Student: The target is a TfoX N-terminal domain-containing protein from Burkholderia: MSWQAEKAHGEEIAYRLAPLGKVEVARFFSGAAMRLDGVMFGFMSRGSLFLRVDDVNRPAFVAAGMGPFSYERPTRTVALEGYYETPADVLEDAGALFDWCRGAYRAALLAGVPKRKAKAVVKPASKPASKRTAKPVAKPAAKSPPKRNKI

The starting binder is an antibody Fv: VH: QVQLVQSGPEVKKPGASVKVSCKASGYTSTNYYISWVRQAPGQGLEWLGWISENLGMKNYAQKFQGRVTMTTDTSTSTASMELRSLRSDDTAVYYCARKALFKEVLENAKSEDDANPWGQGTLVTVSS VL: DIQMTQSPVSLSASVGDRVTITCRASQSIYDELNWYQQKPGRAPKLLIYYASKLVTGGPSRFSGRGSETEFSLTISSLQPEDFATYYCQQSDGFSMTFGQGTKLEIK

This is the structural model for those sequences.
Amino acid sequence: MSWQAEKAHGEEIAYRLAPLGKVEVARFFSGAAMRLDGVMFGFMSRGSLFLRVDDVNRPAFVAAGMGPFSYERPTRTVALEGYYETPADVLEDAGALFDWCRGAYRAALLAGVPKRKAKAVVKPASKPASKRTAKPVAKPAAKSPPKRNKI
Amino acid sequence: QVQLVQSGPEVKKPGASVKVSCKASGYTSTNYYISWVRQAPGQGLEWLGWISENLGMKNYAQKFQGRVTMTTDTSTSTASMELRSLRSDDTAVYYCARKALFKEVLENAKSEDDANPWGQGTLVTVSS
Amino acid sequence: DIQMTQSPVSLSASVGDRVTITCRASQSIYDELNWYQQKPGRAPKLLIYYASKLVTGGPSRFSGRGSETEFSLTISSLQPEDFATYYCQQSDGFSMTFGQGTKLEIK
């Protein structure tokens, strides 16, 4: 999958995530990083959105039957356990997409903070931009993006 | 200027393990990762793996999968690499390097030492 | 992991010469190619990133080109401080493998 294709899909997702804030799409290896305030909370690869997880949000991904980003090596499959695939029904639902990306953003913020100070940062979950930035709601953002194809 | 300071030289026997540390002052993890590279005497550079705390990711070279563990401790701005089941052909200088995650970090850097600083290297000798 | 092949393995040249070193990837890496310079007893230093972009403060006599699988580093007029070993490195596909290196020696 080319960077241009991953970028295009990431920009569609970013547009739909306007209530979360100004999500930026940046090159990340051969994929596209999804960043908010300079913090990568997910990436587009192979046509899928992979979201940052920790012990708080990983169970929801597992319950939905999703697994970590992985790739094949001659001797085994290697998994990048910090990022899980987003379920198709979450991608199709603007409210769910917002909630799951907000959780991924929280997880990403905590990963960059020393353990002894992590709890102080968490609080910002913090009055999520979602409530304050709902103004784009009148825009048809939720409907433009990805195909409603398949679960 | 940011410097990566590595732990001192190590002498080990075959079958042992070694842990090399790499400390960076003023390190922020949001736009960087730590890469580990070694160089056997008279040989080229060999990548062992990289780790990024804020990405929640690490990746090891296939050759070292199962023998290497990389960790970071943000409270001390320290990255560590442990290589297990040492063999004599693991004798090398081991480097850590801080790499930019994104292009704009490299474009905004003031110098090459600012864009991609390397540690001074740690000689690990494995002798039978 | 992606294999990187450099050519030549070693090269003798004089101050003022124009030199080109090549690097081939076993599969397309787009423009995810770095060049490093290493002098004896020292750590490598990044010289070129994204195949063609010179690091800030790098000497303008160095240029990189190429994409996909074929890449080159050119030094337009060698200076005494350019005698070193040069490595390409790919950063596509979550791995970061090096070429075997090219030792550039004074003739």
């Amino acid at each position: 999958m080319s960077w241009q294709a991953e970028k295009a899909h990431g920009e569609e997702i970013a547009y739909r995530l306007a209530p979360l804030g100004k999500v930026e799409v940046a090159r990340f290896f051969s994929g596209a990083a999804m960043r908010l305030d300079g913090v990568m909370f997910g990436f587009m690869s192979r046509g899928s959105l992979f979201l940052r997880v920790d012990d708080v949000n990983r169970p929801a991904f597992v319950a939905a039957g999703m697994g970590p980003f992985s790739y094949e090596r001659p001797t085994r499959t290697v998994a990048l356990e910090g990022y899980y695939e987003t379920p198709a029904d979450v991608l199709e639902d603007a409210g769910a997409l917002f909630d799951w990306c907000r959780g991924a953003y929280r997880a990403a913020l905590l990963a960059g903070v020393p353990k002894r100070k992590a709890k102080a940062v968490v609080k910002p979950a913090s009055k999520p931009a979602s409530k304050r930035t709902a103004k784009p709601v009148a825009k048809p953002a939720a409907k433009s993006p990805p195909k409603r194809n398949k679960i | 200027q940011v410097q990566l300071v590595q732990s001192g030289p190590e002498v080990k026997k075959p079958g042992a393990s070694v842990k090399v540390s790499c400390k960076a002052s003023g390190y922020t993890s949001t736009n960087y990762y730590i890469s580990w590279v070694r160089q056997a005497p008279g040989q080229g550079l060999e990548w062992l793996g990289w780790i990024s705390e804020n990405l929640g990711m690490k990746n090891y070279a296939q050759k070292f999968q199962g023998r290497v563990t990389m960790t970071t401790d943000t409270s001390t701005s320290t990255a560590s690499m442990e290589l297990r089941s040492l063999r004599s052909d693991d004798t090398a200088v081991y480097y850590c390097a801080r790499k930019a995650l994104f292009k704009e970090v490299l474009e905004n850097a003031k110098s090459e030492d600012d864009a991609n600083p390397w540690g001074q290297g740690t000689l690990v000798t494995v002798s039978s | 992991d992606i294999q990187m092949t450099q050519s030549p393995v070693s090269l003798s040249a004089s101050v003022g010469d124009r030199v080109t070193i090549t690097c081939r990837a076993s599969q397309s890496i787009y423009d995810e190619l770095n060049w490093y310079q290493q002098k004896p007893g020292r750590a490598p230093k990044l010289l070129i990133y994204y195949a063609s972009k010179l690091v800030t403060g790098g000497p303008s006599r160095f240029s990189g080109r190429g994409s996909e699988t074929e890449f080159s580093l050119t030094i337009s007029s060698l200076q005494p401080e350019d005698f070193a070993t040069y490595y390409c490195q790919q950063s596509d596909g979550f791995s970061m493998t090096f070429g075997q290196g090219t030792k550039l020696e004074i003739k």

Where do they meet?

Tutor: The antibody covers a hydrophobic patch including Phe28, Phe29 and Met40, bordered by Arg27, Arg35 and Arg73. Unprefixed residues are the target's; H: and L: mark the antibody's heavy and light chains, each numbered sequentially. All structures and binding outcomes here are predicted rather than measured.

Student: H:Phe102, in CDR-H3, rests against Ala26, Ala33, Arg35 and Met40. What does H:Phe102→Leu do?

Tutor: The modelled interface deteriorates sharply, and no reliable binding arrangement emerges. Leucine is hydrophobic too, but probably cannot replace the ring's broad surface.

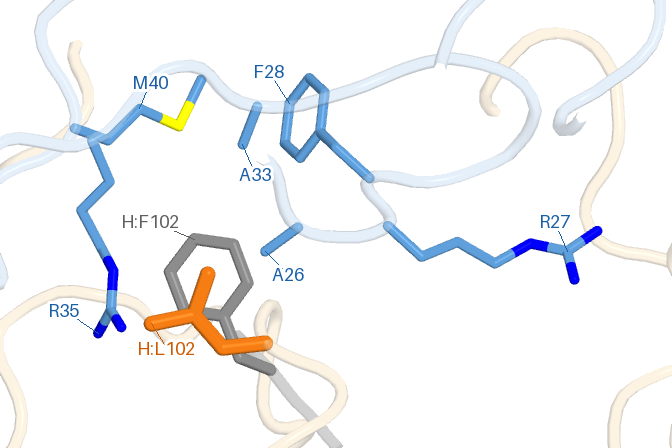
H:Phe102→Leu beside Ala26, Ala33, Arg35 and Met40, with the old side chain gray, the new orange and target residues blue. Each close-up shows one of several predicted models, with close polar atoms joined by dashes; the text follows the consensus of the predictions, so the two can differ.

Student: What about H:Ser29→His/L:Phe94→Thr? The serine has no stable target contact, while the CDR-L3 phenylalanine touches Phe29, Phe69 and Leu80.

Tutor: This design is predicted to bind much more weakly, and its placement is uncertain. Losing hydrophobic surface at L:94 is a plausible cause, though the substitutions aren't separated.

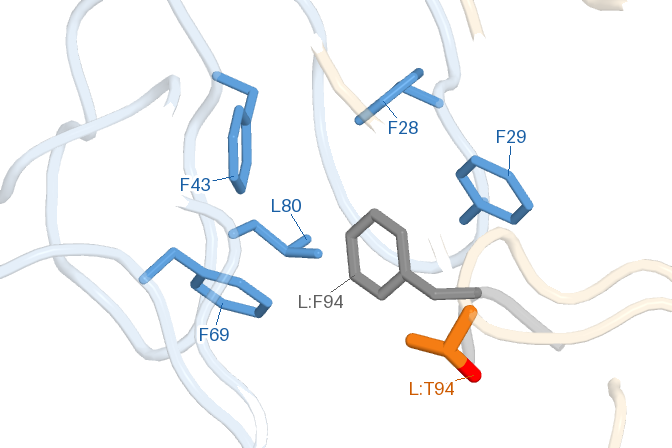
L:Phe94→Thr, laid onto the earlier pose, near Phe29, Phe69 and Leu80.

Student: L:Glu32, in CDR-L1, forms a salt bridge with Arg27. How does L:Glu32→Thr fare?

Tutor: The modelled interface improves, so this replaces the start as the reference, the design we build on and compare against. Threonine only grazes Arg27 and Phe29, but H:Tyr33 now meets Phe29, H:Asn31 hydrogen-bonds to Arg35, and H:Lys103 approaches Arg27. The smaller residue may let neighbouring loops settle differently.

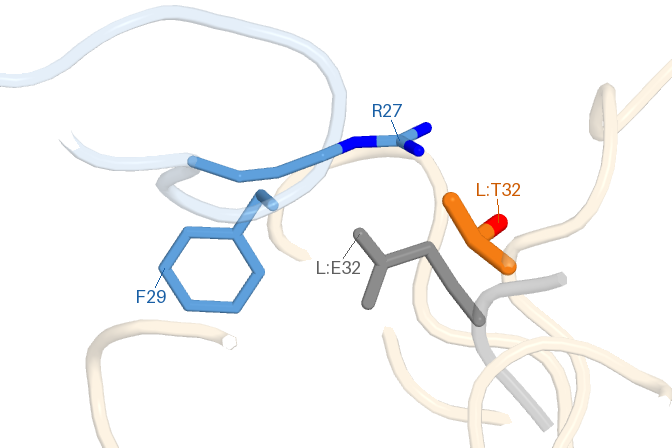
L:Glu32→Thr beside Arg27 and Phe29.

Student: And H:Met57→Trp, in CDR-H2, where methionine lies against Phe28, Phe43, Leu80 and Tyr83?

Tutor: Predicted binding is about the same, so methionine stays. Tryptophan reaches the same partners, while contacts elsewhere with Phe29, Arg35 and Pro74 disappear. The extra bulk seems tolerated but unrewarded.

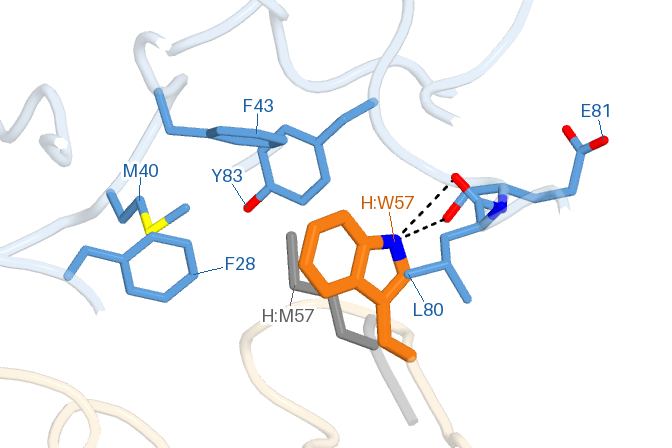
H:Met57→Trp among Phe28, Phe43, Leu80 and Tyr83.

Student: L:Tyr50, in CDR-L2, leans on Arg27. What happens with L:Tyr50→Glu?

Tutor: The modelled interface is no better or worse, and the reference stands. Despite its complementary charge, glutamate finds no lasting partner. The contacts of H:Asn31 and H:Tyr33 go, but H:Lys103 also leaves the like-charged Arg27, perhaps offsetting those losses.

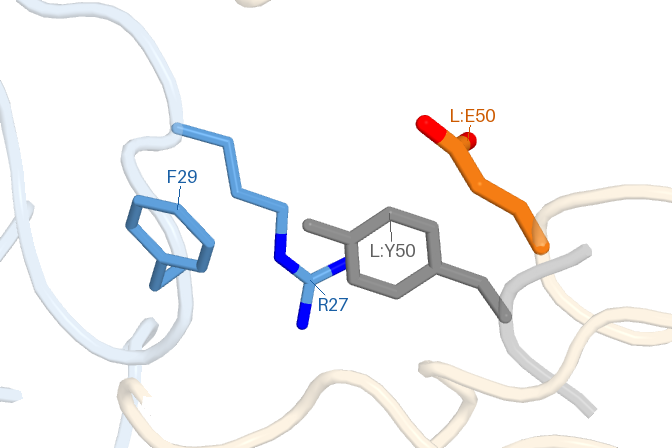
L:Tyr50→Glu near Arg27 and Phe29.

Student: Take H:Trp50→Leu/H:Leu55→Trp, both in CDR-H2. H:Trp50 touches Phe29; H:Leu55 touches Phe28 and Met40, with backbone hydrogen bonds to Arg52 and Tyr83.

Tutor: The pair is predicted to bind more weakly. H:Leu50 loses Phe29, while H:Trp55 lies on Val39 and Met40, keeping only the Tyr83 hydrogen bond. H:Met57 also loses Phe43 and Tyr83. New contacts elsewhere with Phe28 and Phe29 apparently don't compensate, and either substitution could be responsible.

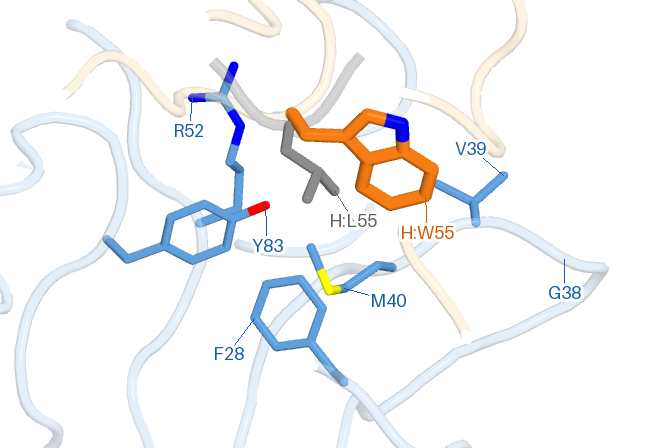
H:Leu55→Trp with Phe28, Val39, Met40, Arg52 and Tyr83.

Student: How about H:Glu53→Val/H:Phe102→Leu? The CDR-H2 glutamate just brushes Ala111, and the ring's partners now include Phe28.

Tutor: Predicted binding falls steeply, with no dependable pose. H:Phe102→Leu does that alone in the starting design, so it may suffice here; valine's effect is unknown.

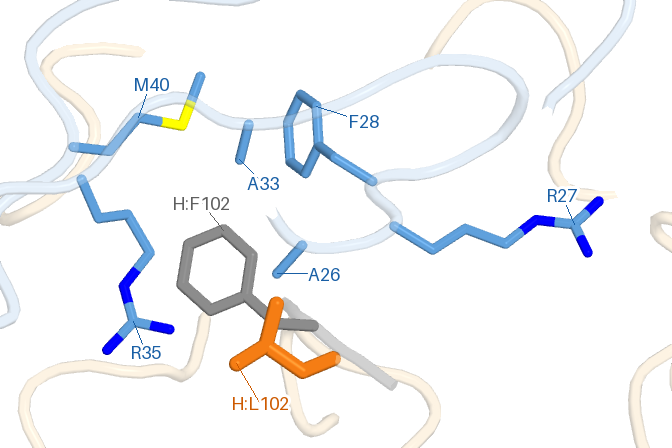
H:Phe102→Leu against Phe28, Ala33, Arg35 and Met40.

Student: H:Tyr33, in CDR-H1, contacts Phe29, and the backbone of H:Asn54, in CDR-H2, bonds to Arg52. What follows from H:Tyr33→Phe/H:Asn54→Leu?

Tutor: Predicted binding hardly changes, and neither is kept. Both interactions survive, presumably because they need only a ring and a backbone. Leucine adds contact with Ala111, while H:Asn31 loses Arg35.

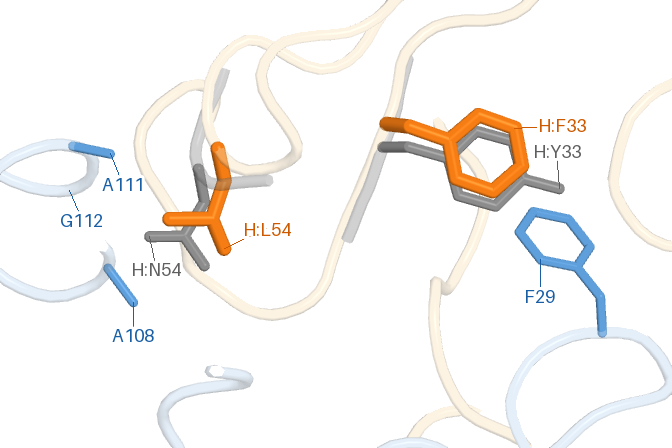
H:Tyr33→Phe/H:Asn54→Leu near Phe29 and Ala111.

Student: And H:Lys103→Glu? This CDR-H3 lysine lies against Arg27, their backbones hydrogen-bonded and their positive charges close.

Tutor: That design is predicted to bind more tightly and becomes the reference. Glutamate keeps the packing and backbone bond and adds a salt bridge to Arg27, although L:Phe94 loses Leu80. Turning repulsion into attraction probably explains the gain.

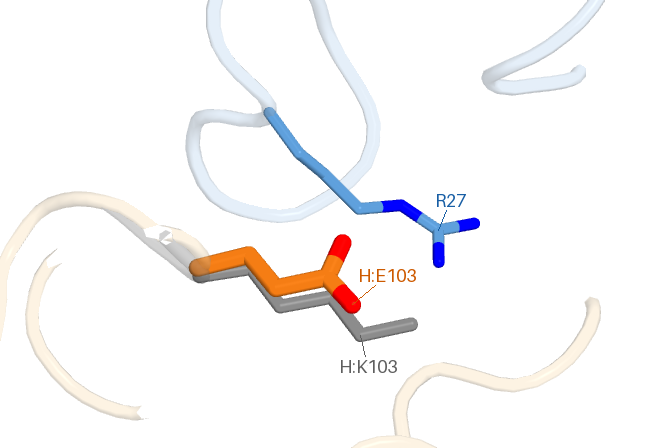
H:Lys103→Glu beside Arg27.

Student: L:Phe94 now touches Phe28, Phe29 and Phe69. What does L:Phe94→Trp give?

Tutor: The modelled interface holds level, leaving the reference unchanged. Tryptophan contacts Phe69, Tyr71 and Leu80, and H:Gln65 gains a hydrogen bond to Arg76. It appears to trade one set of hydrophobic contacts for another.

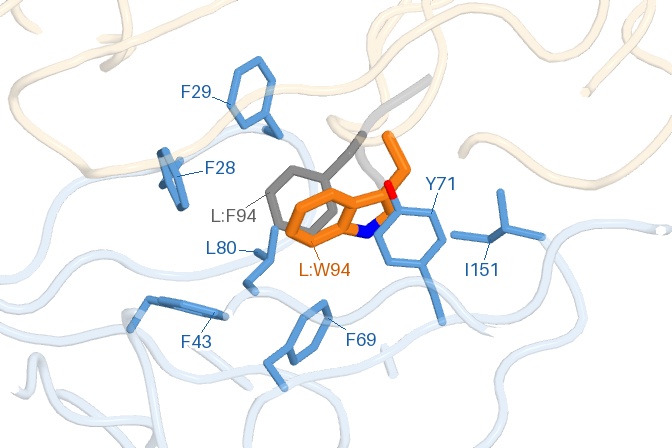
L:Phe94→Trp among Phe28, Phe29, Phe69, Tyr71 and Leu80.

Student: Consider H:Phe102→Asp/L:Ser91→Asp. The ring spans its patch around Ala33 and Met40, while the CDR-L3 serine skims Phe29.

Tutor: Here the modelled interface deteriorates. H:Asp102 forms a salt bridge with Arg35 and L:Asp91 meets Phe29, but the antibody shifts, breaking H:Glu103's backbone bond to Arg27 and H:Glu104's bridge to Arg35. Placing charges against hydrophobic surface is probably costly, though neither substitution is isolated.

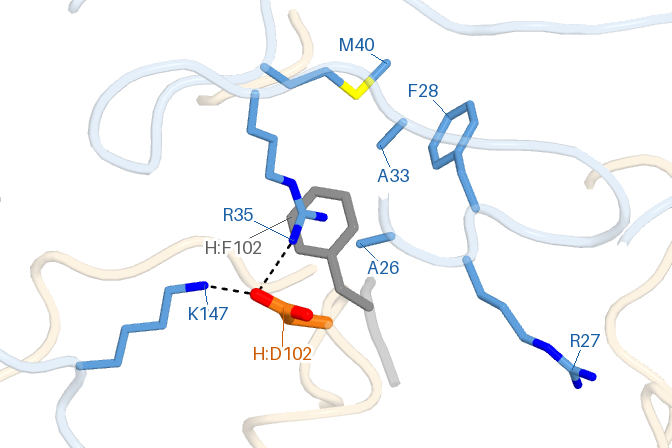
H:Phe102→Asp near Phe28, Ala33, Arg35 and Met40.

Student: What of H:Leu55→Pro/H:Phe102→Leu? Both original residues touch Phe28 and Met40, and H:Leu55's backbone bonds to Tyr83.

Tutor: Much weaker binding is predicted. In a shifted pose, proline's backbone bonds to Arg52 and H:Leu102 reaches only Ala26 and Arg35. Neither covers Phe28 or Met40 any longer, which may explain the loss even though H:Leu101 picks up Phe28.

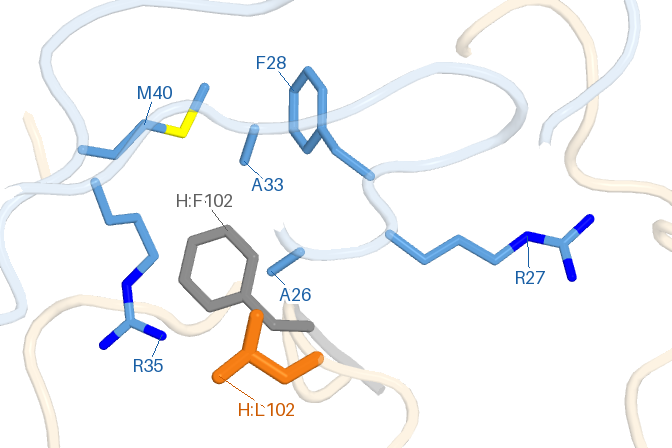
H:Phe102→Leu with Ala26, Phe28, Arg35 and Met40.

Student: H:Glu104, in CDR-H3, has a salt bridge to Arg35. What about H:Glu104→Asp?

Tutor: The modelled interface improves, and aspartate joins the reference. The bridge persists while the pose shifts. An acid shorter by one methylene may seat the antibody better, but the contacts don't reveal why.

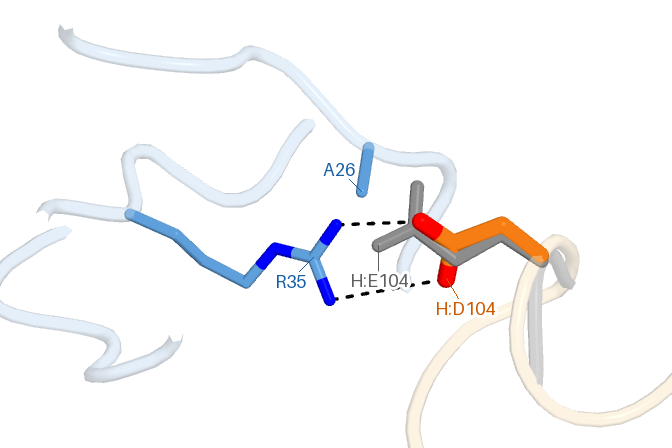
H:Glu104→Asp near Ala26 and Arg35, with the old binder laid onto the new pose.

Student: And L:Asp31→Leu, where the CDR-L1 aspartate pairs with Arg27?

Tutor: The antibody is predicted to bind more weakly. It shifts, and leucine scarcely reaches Arg27. The lost salt bridge is the likely cost, since leucine offers no charge in its place.

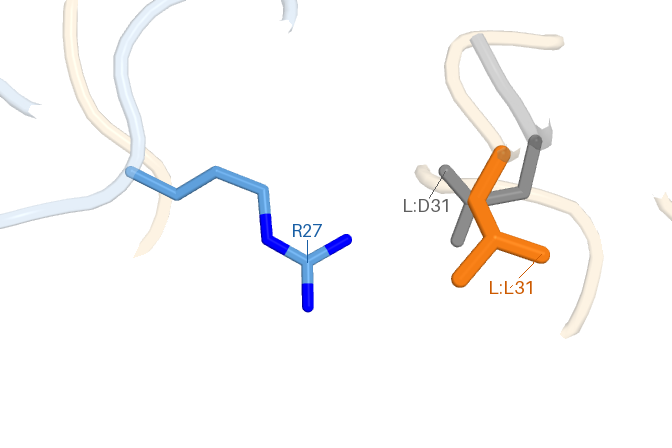
L:Asp31→Leu beside Arg27.

Student: H:Ser52, in CDR-H2, has no consistent target partner, while L:Phe94 now contacts Phe28, Phe29, Phe69, Tyr71 and Leu80. How does H:Ser52→Asn/L:Phe94→Ile do?

Tutor: Tighter binding is predicted, and both enter the reference. Asparagine has no consistent partner either, and isoleucine keeps just Tyr71. The pose moves, losing hydrogen bonds from H:Leu55 to Arg52 and L:Asp92 to Ser30. These contacts don't explain the gain, and neither substitution can take sole credit.

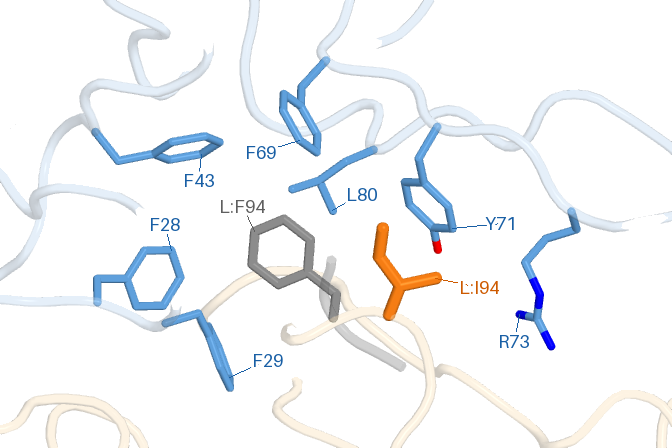
L:Phe94→Ile among Phe28, Phe29, Phe69, Tyr71 and Leu80.

Student: What happens with L:Asp31→Tyr/L:Asp92→Tyr? The first aspartate bridges to Arg27; the second, in CDR-L3, lightly touches Phe29.

Tutor: The modelled interface deteriorates greatly. As the pose shifts, L:Tyr31 only grazes Arg27, L:Tyr92 rests on Ser30 and H:Asn59 gains a hydrogen bond to Arg73. Losing the salt bridge probably hurts again, and the added bulk may contribute.

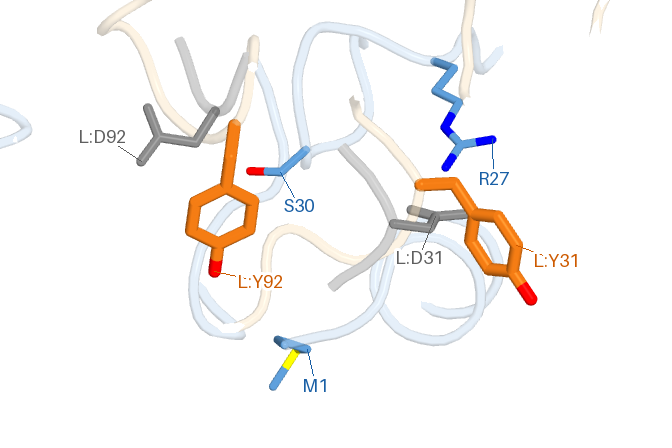
L:Asp31→Tyr/L:Asp92→Tyr near Met1, Arg27 and Ser30.

Student: Which design comes out best overall?

Tutor: The one carrying H:Ser52→Asn/H:Lys103→Glu/H:Glu104→Asp/L:Glu32→Thr/L:Phe94→Ile: VH: QVQLVQSGPEVKKPGASVKVSCKASGYTSTNYYISWVRQAPGQGLEWLGWINENLGMKNYAQKFQGRVTMTTDTSTSTASMELRSLRSDDTAVYYCARKALFEDVLENAKSEDDANPWGQGTLVTVSS VL: DIQMTQSPVSLSASVGDRVTITCRASQSIYDTLNWYQQKPGRAPKLLIYYASKLVTGGPSRFSGRGSETEFSLTISSLQPEDFATYYCQQSDGISMTFGQGTKLEIK

It is predicted to bind far more tightly than the start, with a confidently modelled interface.

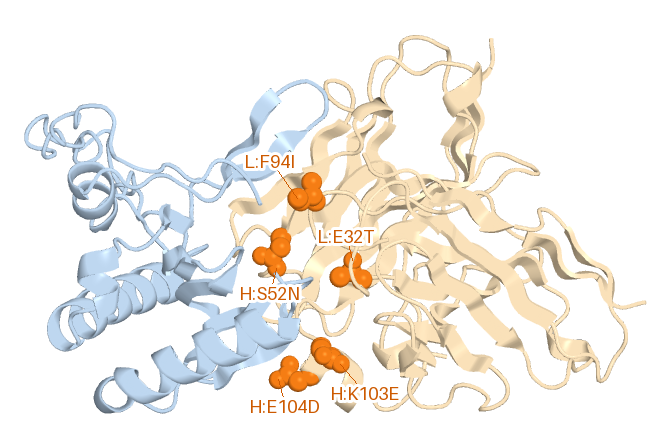
The final complex, with the target pale blue, the binder pale orange and side chains that differ from the start as orange spheres.

Student: So what does this target want from a binder?

Tutor: The predictions favor a hydrophobic centre edged with acids. H:Phe102 spreads its ring over Phe28, Ala33, Arg35 and Met40, and H:Leu55 shares Phe28 and Met40. H:Tyr33, H:Trp50 and L:Met96 gather around Phe29. L:94 seems to suit hydrophobic residues of various sizes, though the evidence on isoleucine and threonine comes from paired substitutions.

At the edge, they favor H:Glu103 and L:Asp31 beside Arg27, and the shorter acid, H:Asp104, at Arg35. Placement matters, because L:32 does better with threonine than glutamate, and an acid at L:50 adds nothing. Nor does enlarging H:57 or L:94 to tryptophan help. The predictions argue against giving up the ring at H:102, removing the acid at L:31, or leaving a positive charge at H:103 next to Arg27.